Researcher: The target is an anti-sigma factor antagonist from Paenibacillaceae, possibly a single domain of it: MNITVVKDGEALSIALAGRLDGTTVQSVEEAFLKELAAGESRFVFDLERLDYVSSAGLRVMLLAAKKTRGVGGKLALFGLNENVREVFEISGFHKIFALFATRSEAAAFVSAP

The starting design is a 94-residue minibinder: SEEETRAERAEAQLTIILMLIEQLRLLLAEHREARAEGDKARAADVKRRIKIGLGILFGIIGIFAATTAQDGSKEETKAEVLQVAEELKAEYDQ

Modelled complex:
């Protein structure tokens, strides 16, 4: 699992490459909480290179969304492949997350007032 | 704090559990409808999606049980969600 964090304007981009599972979720959670504690509140998760998401991964994504909402911020995801999108749909996550096809759409969403 | 973070993880896990239970009930109803209509392709596809959802559900219940075992909390809730998950699996297996 590779995690890349880049500030781009008002949005903080967190790119996940590989698998989001029980062996990798702690690293993602720690990276997110570090940025939240540093005062970031507008997050874009780049999932273009994410190949797999487990139950533990869904938990981490929900925690991130809830904590972002708790500070009055915004969180969006983009680039879900077909398999990951199916897991989100089966789990009902498509009803609670802002999902976009492209980085620019996700960035615009989280940067809006 | 470590205790506050553990509680937040458990709450997130329970939220996903409850969402999955609702989604699985909807999928089971769709499977029954597809079978009643004779739509074998749709019934097979929906049944495949139910299997995936059950895997996720039992996985997250296991994580929830481990998280709450650290302080002995949520014992009644754990039993209730596991019972519902077992009922959904039984319906899938028929």
């Amino acid at each position: 699992m590779n995690i890349t964090v880049v500030k781009d304007g008002e949005a903080l981009s967190i790119a996940l490459a590989g698998r989001l599972d029980g062996t990798t979720v702690q690293s993602v959670e720690e990276a997110f909480l570090k940025e939240l504690a540093a005062g970031e509140s507008r997050f874009v998760f780049d999932l273009e290179r994410l190949d797999y998401v487990s139950s533990a991964g869904l938990r981490v994504m929900l925690l991130a969304a809830k904590k972002t909402r708790g500070v009055g911020g915004k969180l969006a995801l983009f680039g879900l492949n077909e398999n990951v999108r199916e897991v989100f749909e089966i789990s009902g996550f498509h009803k609670i997350f802002a999902l976009f096809a492209t980085r620019s759409e996700a960035a615009a969403f989280v940067s809006a007032p | 704090s470590e205790e506050e973070t553990r509680a937040e993880r458990a709450e997130a896990q329970l939220t996903i559990i409850l969402m999955l239970i609702e989604q699985l009930r909807l999928l089971l109803a769709e499977h029954r409808e597809a079978r009643a209509e004779g739509d074998k392709a749709r019934a097979a596809d929906v049944k495949r999606r139910i299997k995936i959802g059950l895997g996720i559900l039992f996985g997250i219940i296991g994580i929830f049980a481990a998280t709450t075992a650290q302080d002995g909390s949520k014992e009644e809730t754990k039993a209730e969600v596991l019972q519902v998950a077992e009922e959904l699996k039984a319906e899938y297996d028929q």

Where do they meet?

Modeller: Binder helices 1 and 2 lie against a mostly helical site that includes target Ser55 to Lys67 and Glu86 to Ile96. All structures and outcomes here are computed, and none has been tested experimentally. Each trial makes one change to the parent, the best binder so far.

Researcher: Start with Thr15Arg in helix 1, where the threonine rests against target Leu62.

Modeller: It scores below the parent. Arginine still touches Leu62 but gains no salt bridge, so its charge probably sits uncompensated beside a nonpolar side chain.

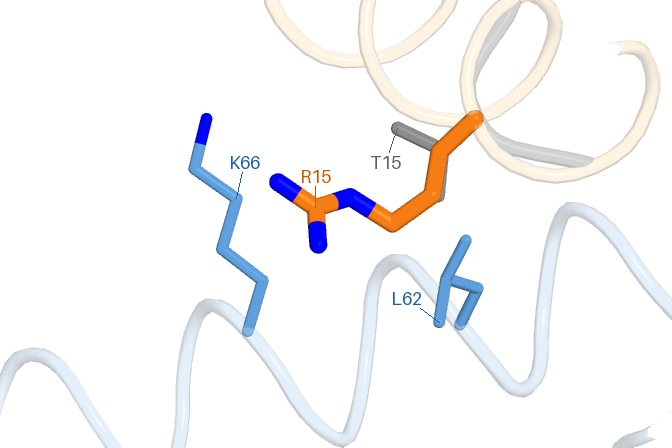
Thr15Arg near target Leu62 and Lys66, with the old side chain gray, the new one orange and target residues blue. The close-ups each come from a single predicted structure, whose polar contacts are dashed; only those that persist from model to model count as bonds in the text.

Researcher: What about Ile16Thr? This isoleucine contacts target Leu58, Arg59, Leu62 and Phe93.

Modeller: Predicted affinity decreases sharply. Only the Phe93 contact survives, suggesting that the smaller, more polar threonine cannot cover this hydrophobic patch.

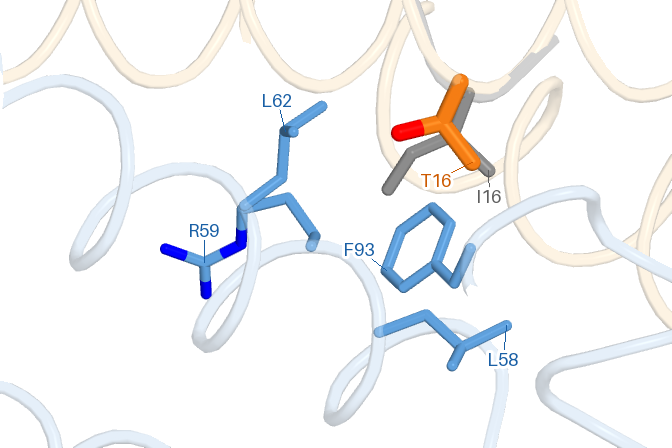
Ile16Thr with target Leu58, Arg59, Leu62 and Phe93.

Researcher: In helix 2, Gly53Ser replaces a glycine that just grazes target Ile90.

Modeller: The calculation strongly disfavors it. The variant cannot be placed reliably on the target, so its contacts offer no explanation. There may be little room for a side chain.

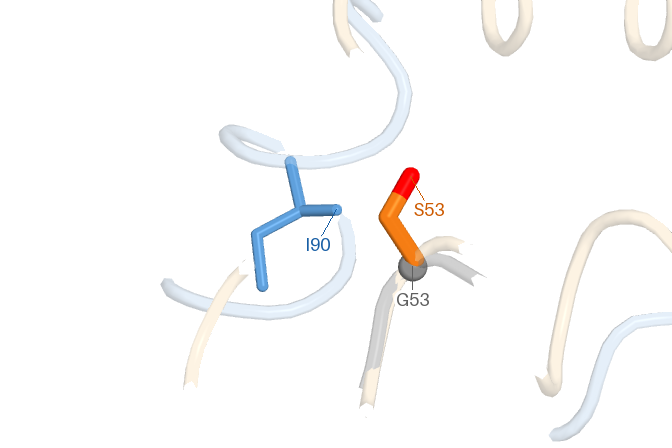
Gly53Ser beside target Ile90.

Researcher: And Gln23Val in helix 1? The glutamine lies against target Ile90 and Gly92 and hydrogen-bonds to Lys95.

Modeller: It scores far below the parent, with no dependable model of the complex. Valine is short, branched and nonpolar, so it may lack both the reach and the hydrogen bonding this spot needs.

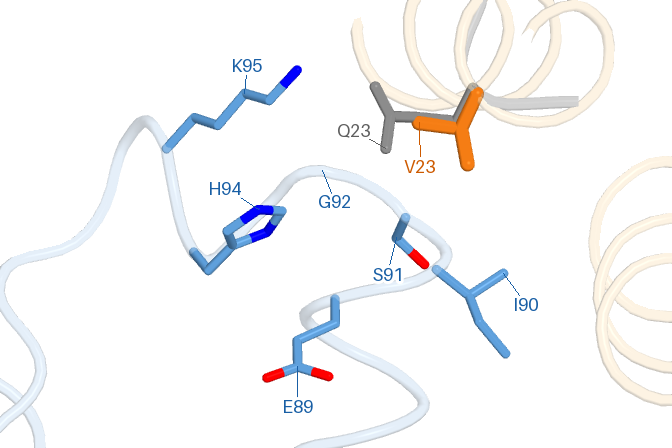
Gln23Val, overlaid on the parent's pose, with target Ile90, Gly92 and Lys95.

Researcher: How does Ile56Thr fare? That helix 2 isoleucine touches target Ser55.

Modeller: Predicted affinity is much lower. Threonine also touches Ser55, so the contacts don't explain the drop. Lost nonpolar surface or a less stable helix could contribute.

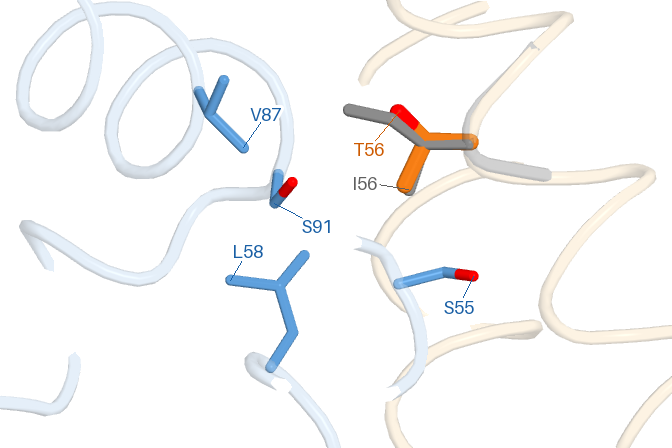
Ile56Thr with target Ser55, Leu58, Val87 and Ser91.

Researcher: Glu8Asp shortens a helix 1 side chain that forms a salt bridge with target Lys67. What happens?

Modeller: It is predicted to be beneficial, and this variant becomes the parent. Aspartate nestles against target Lys66 and Lys67, forming salt bridges with both. Binder Thr5 gains a hydrogen bond to target Lys67, and binder Glu11 now packs against target Lys66. The shorter acid seems to allow a closer fit to the lysines.

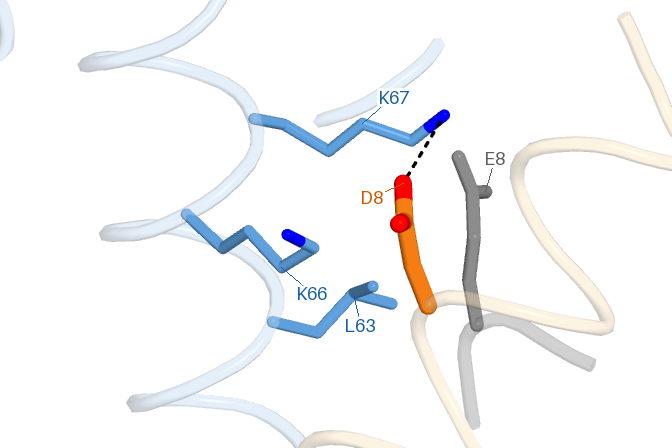
Glu8Asp with target Leu63, Lys66 and Lys67.

Researcher: Then Asp8Lys, replacing the aspartate between those two target lysines?

Modeller: That is predicted to be strongly deleterious. Both salt bridges go, along with the contacts just gained by binder Thr5 and Glu11. The new lysine sits near target Lys67, making repulsion a likely cause.

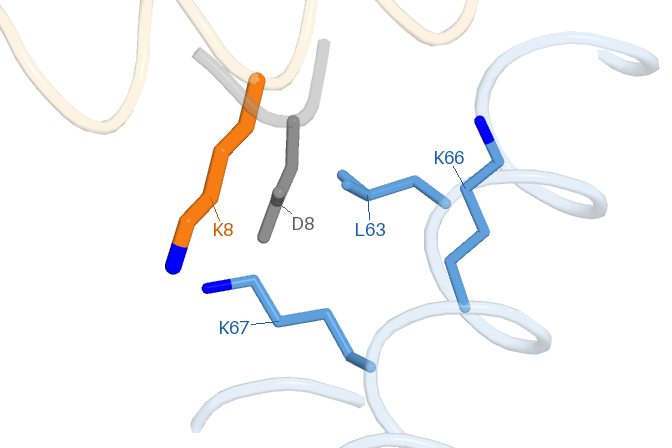
Asp8Lys with target Leu63, Lys66 and Lys67.

Researcher: What does Gly53Leu do at the glycine that brushes target Ile90?

Modeller: It scores far below the parent. Leucine makes contact with Ile90, but binder Gln23 loses its own contact there. Since serine also fares badly, a side chain here, polar or not, may crowd the interface.

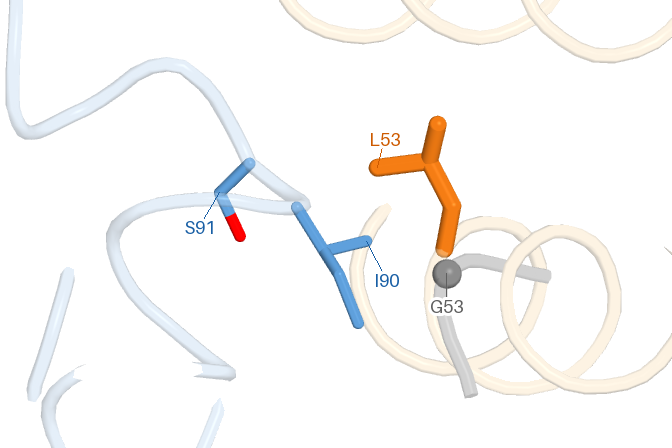
Gly53Leu with target Ile90 and Ser91.

Researcher: Next is Arg9Gln in helix 1. The arginine forms a salt bridge with target Glu29 and leans on Leu63 and Arg59, despite the latter's like charge.

Modeller: Predicted affinity decreases greatly. Glutamine makes only a hydrogen bond to Glu29, and binder Thr5 loses its bond to target Lys67. The arginine's salt bridge and packing apparently outweigh any repulsion.

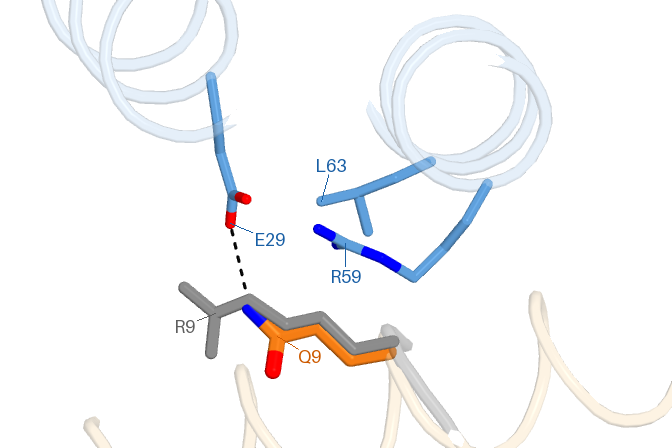
Arg9Gln with target Glu29, Arg59 and Leu63.

Researcher: And Gln23Met? In the current parent, the glutamine touches target Ile90 and Gly92.

Modeller: It is strongly disfavored by the calculation. Methionine keeps both contacts, while binder Arg9 loses its packing against target Arg59. That hardly explains so large a drop, though together with valine it suggests that the polar amide matters.

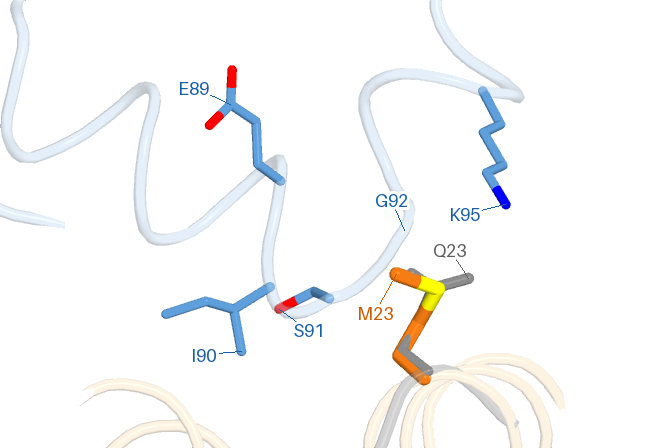
Gln23Met with target Glu89, Ile90, Gly92 and Lys95.

Researcher: Ile60Leu changes a helix 2 residue lying against target Ser55 and Arg59. How does it score?

Modeller: Below the parent. Leucine retains only Ser55. Binder Ile56 gains target Leu58, but binder Arg9 and Ile16 stop packing against target Arg59, and binder Met19 loses target Phe93. Moving the side chain's branch point seems to shift the fit of both helices.

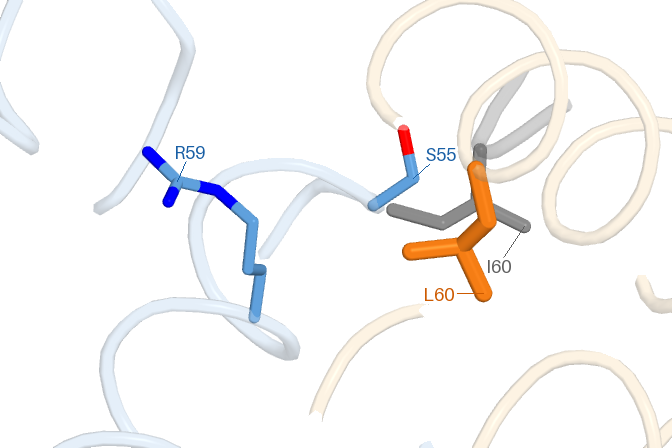
Ile60Leu with target Ser55 and Arg59.

Researcher: What about Ile16Glu, at the isoleucine among target Leu58, Arg59, Leu62 and Phe93?

Modeller: Predicted affinity is far lower. Glutamate keeps Leu58 and Phe93 and hydrogen-bonds to the Arg59 backbone, but loses Leu62. Binder Leu20 also loses target Ser91. Burying a charge probably costs more than the hydrogen bond returns.

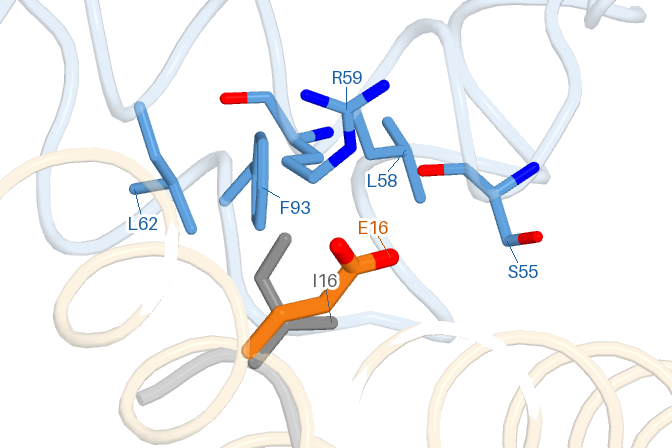
Ile16Glu with target Leu58, Arg59, Leu62 and Phe93.

Researcher: Now Gln13Glu, in helix 1, where the glutamine rests on target Arg59.

Modeller: Predicted affinity increases, so the change joins Asp8 in the parent. Glutamate keeps the packing and adds a salt bridge to Arg59. The gain likely comes from supplying a complementary charge with almost the same shape.

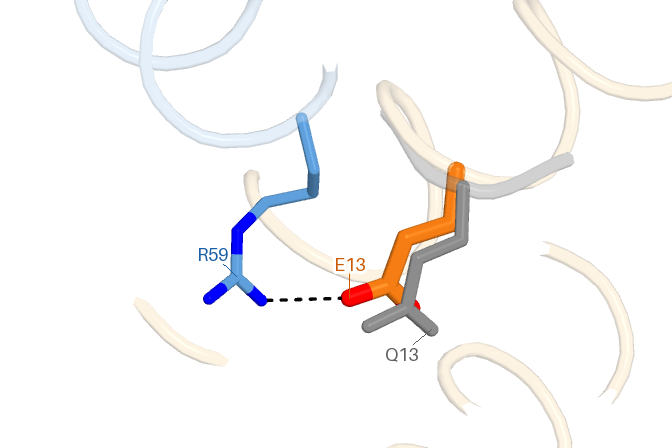
Gln13Glu beside target Arg59.

Researcher: And Ile16Asp? The isoleucine still meets target Leu58, Arg59, Leu62 and Phe93.

Modeller: It scores far below the parent. Aspartate forms salt bridges with target Arg59 and Lys66 but packs only against Phe93. Target Lys67 loses its contacts with binder Thr5 and its packing with binder Asp8. As with threonine and glutamate, a polar group seems a poor substitute for hydrophobic bulk.

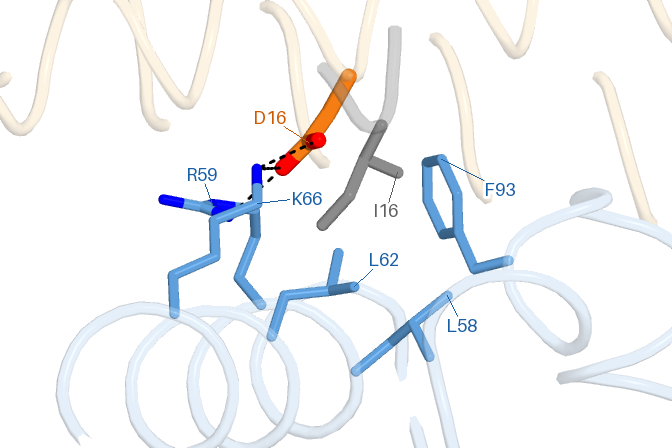
Ile16Asp with target Leu58, Arg59, Leu62, Lys66 and Phe93.

Researcher: Thr5Glu comes early in helix 1, where the threonine touches and hydrogen-bonds to target Lys67. What is its effect?

Modeller: It is predicted to be roughly neutral, and the parent stays. Glutamate gives up Lys67 and lies near the like charge of target Glu29, while binder Asp8, Arg9 and Glu11 each lose some packing. The contacts don't explain why this costs so little; the edge of the interface may be forgiving.

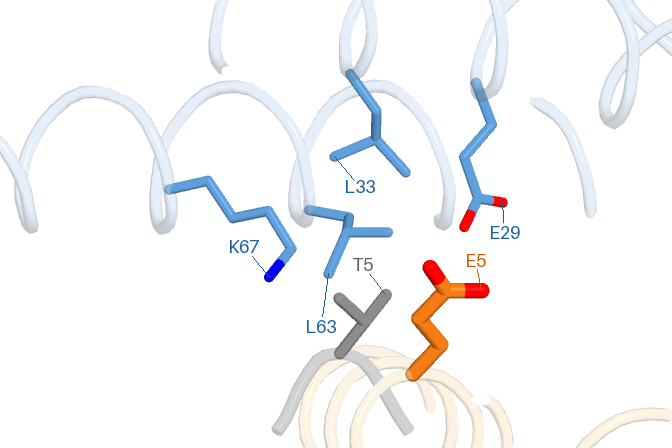
Thr5Glu with target Glu29, Leu33, Leu63 and Lys67.

Researcher: How about Glu13Arg, replacing the glutamate paired with target Arg59?

Modeller: The calculation strongly disfavors it. Arginine still touches Arg59, but the salt bridge gives way to neighboring positive charges, which probably repel. Binder Leu20 also loses target Ile90, and binder Ile63 loses target Ser55.

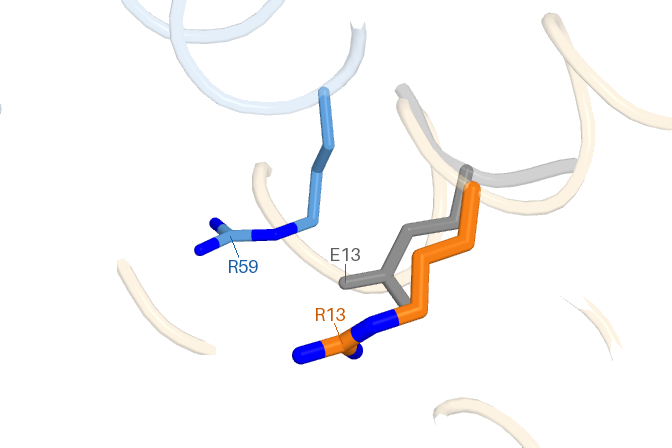
Glu13Arg beside target Arg59.

Researcher: Which design is best overall?

Modeller: The one carrying Glu8Asp and Gln13Glu, which scores far above the start and has a confidently predicted interface: SEEETRADRAEAELTIILMLIEQLRLLLAEHREARAEGDKARAADVKRRIKIGLGILFGIIGIFAATTAQDGSKEETKAEVLQVAEELKAEYDQ

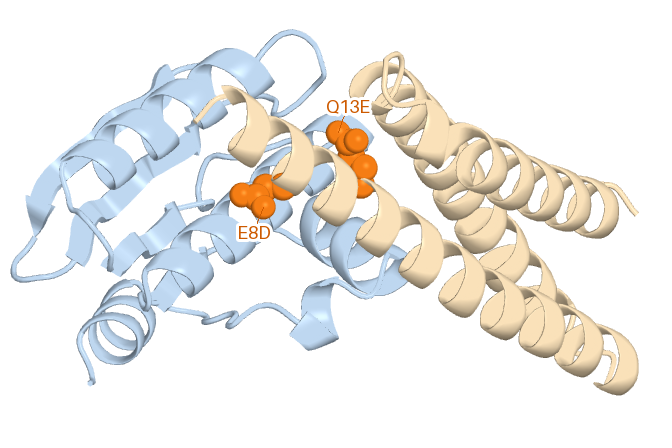
The final complex, with the target pale blue, the binder pale orange and the side chains from Glu8Asp and Gln13Glu as orange spheres.

Researcher: So what does this target want from a binder?

Modeller: The predictions favor a hydrophobic center bordered by matched charges. Binder Ile16 covers target Leu58, Leu62 and Phe93, while binder Ile56 and Ile60 meet target Ser55. Binder Met19 and Leu20 add nonpolar contacts, though no trial varies them. Around that center, the calculation favors a short acid at binder position 8 for target Lys67, glutamate at 13 for target Arg59, and arginine at 9 for target Glu29. Near target Ile90, it prefers glycine at binder position 53 and glutamine at 23, which in the final model hydrogen-bonds to target Lys95 and the Glu89 backbone.

The predictions disfavor positive charge at binder positions 8, 13 and 15, threonine at 56, leucine at 60 and nonpolar replacements at 23. They also disfavor polar or acidic residues at 16, even when these make new salt bridges.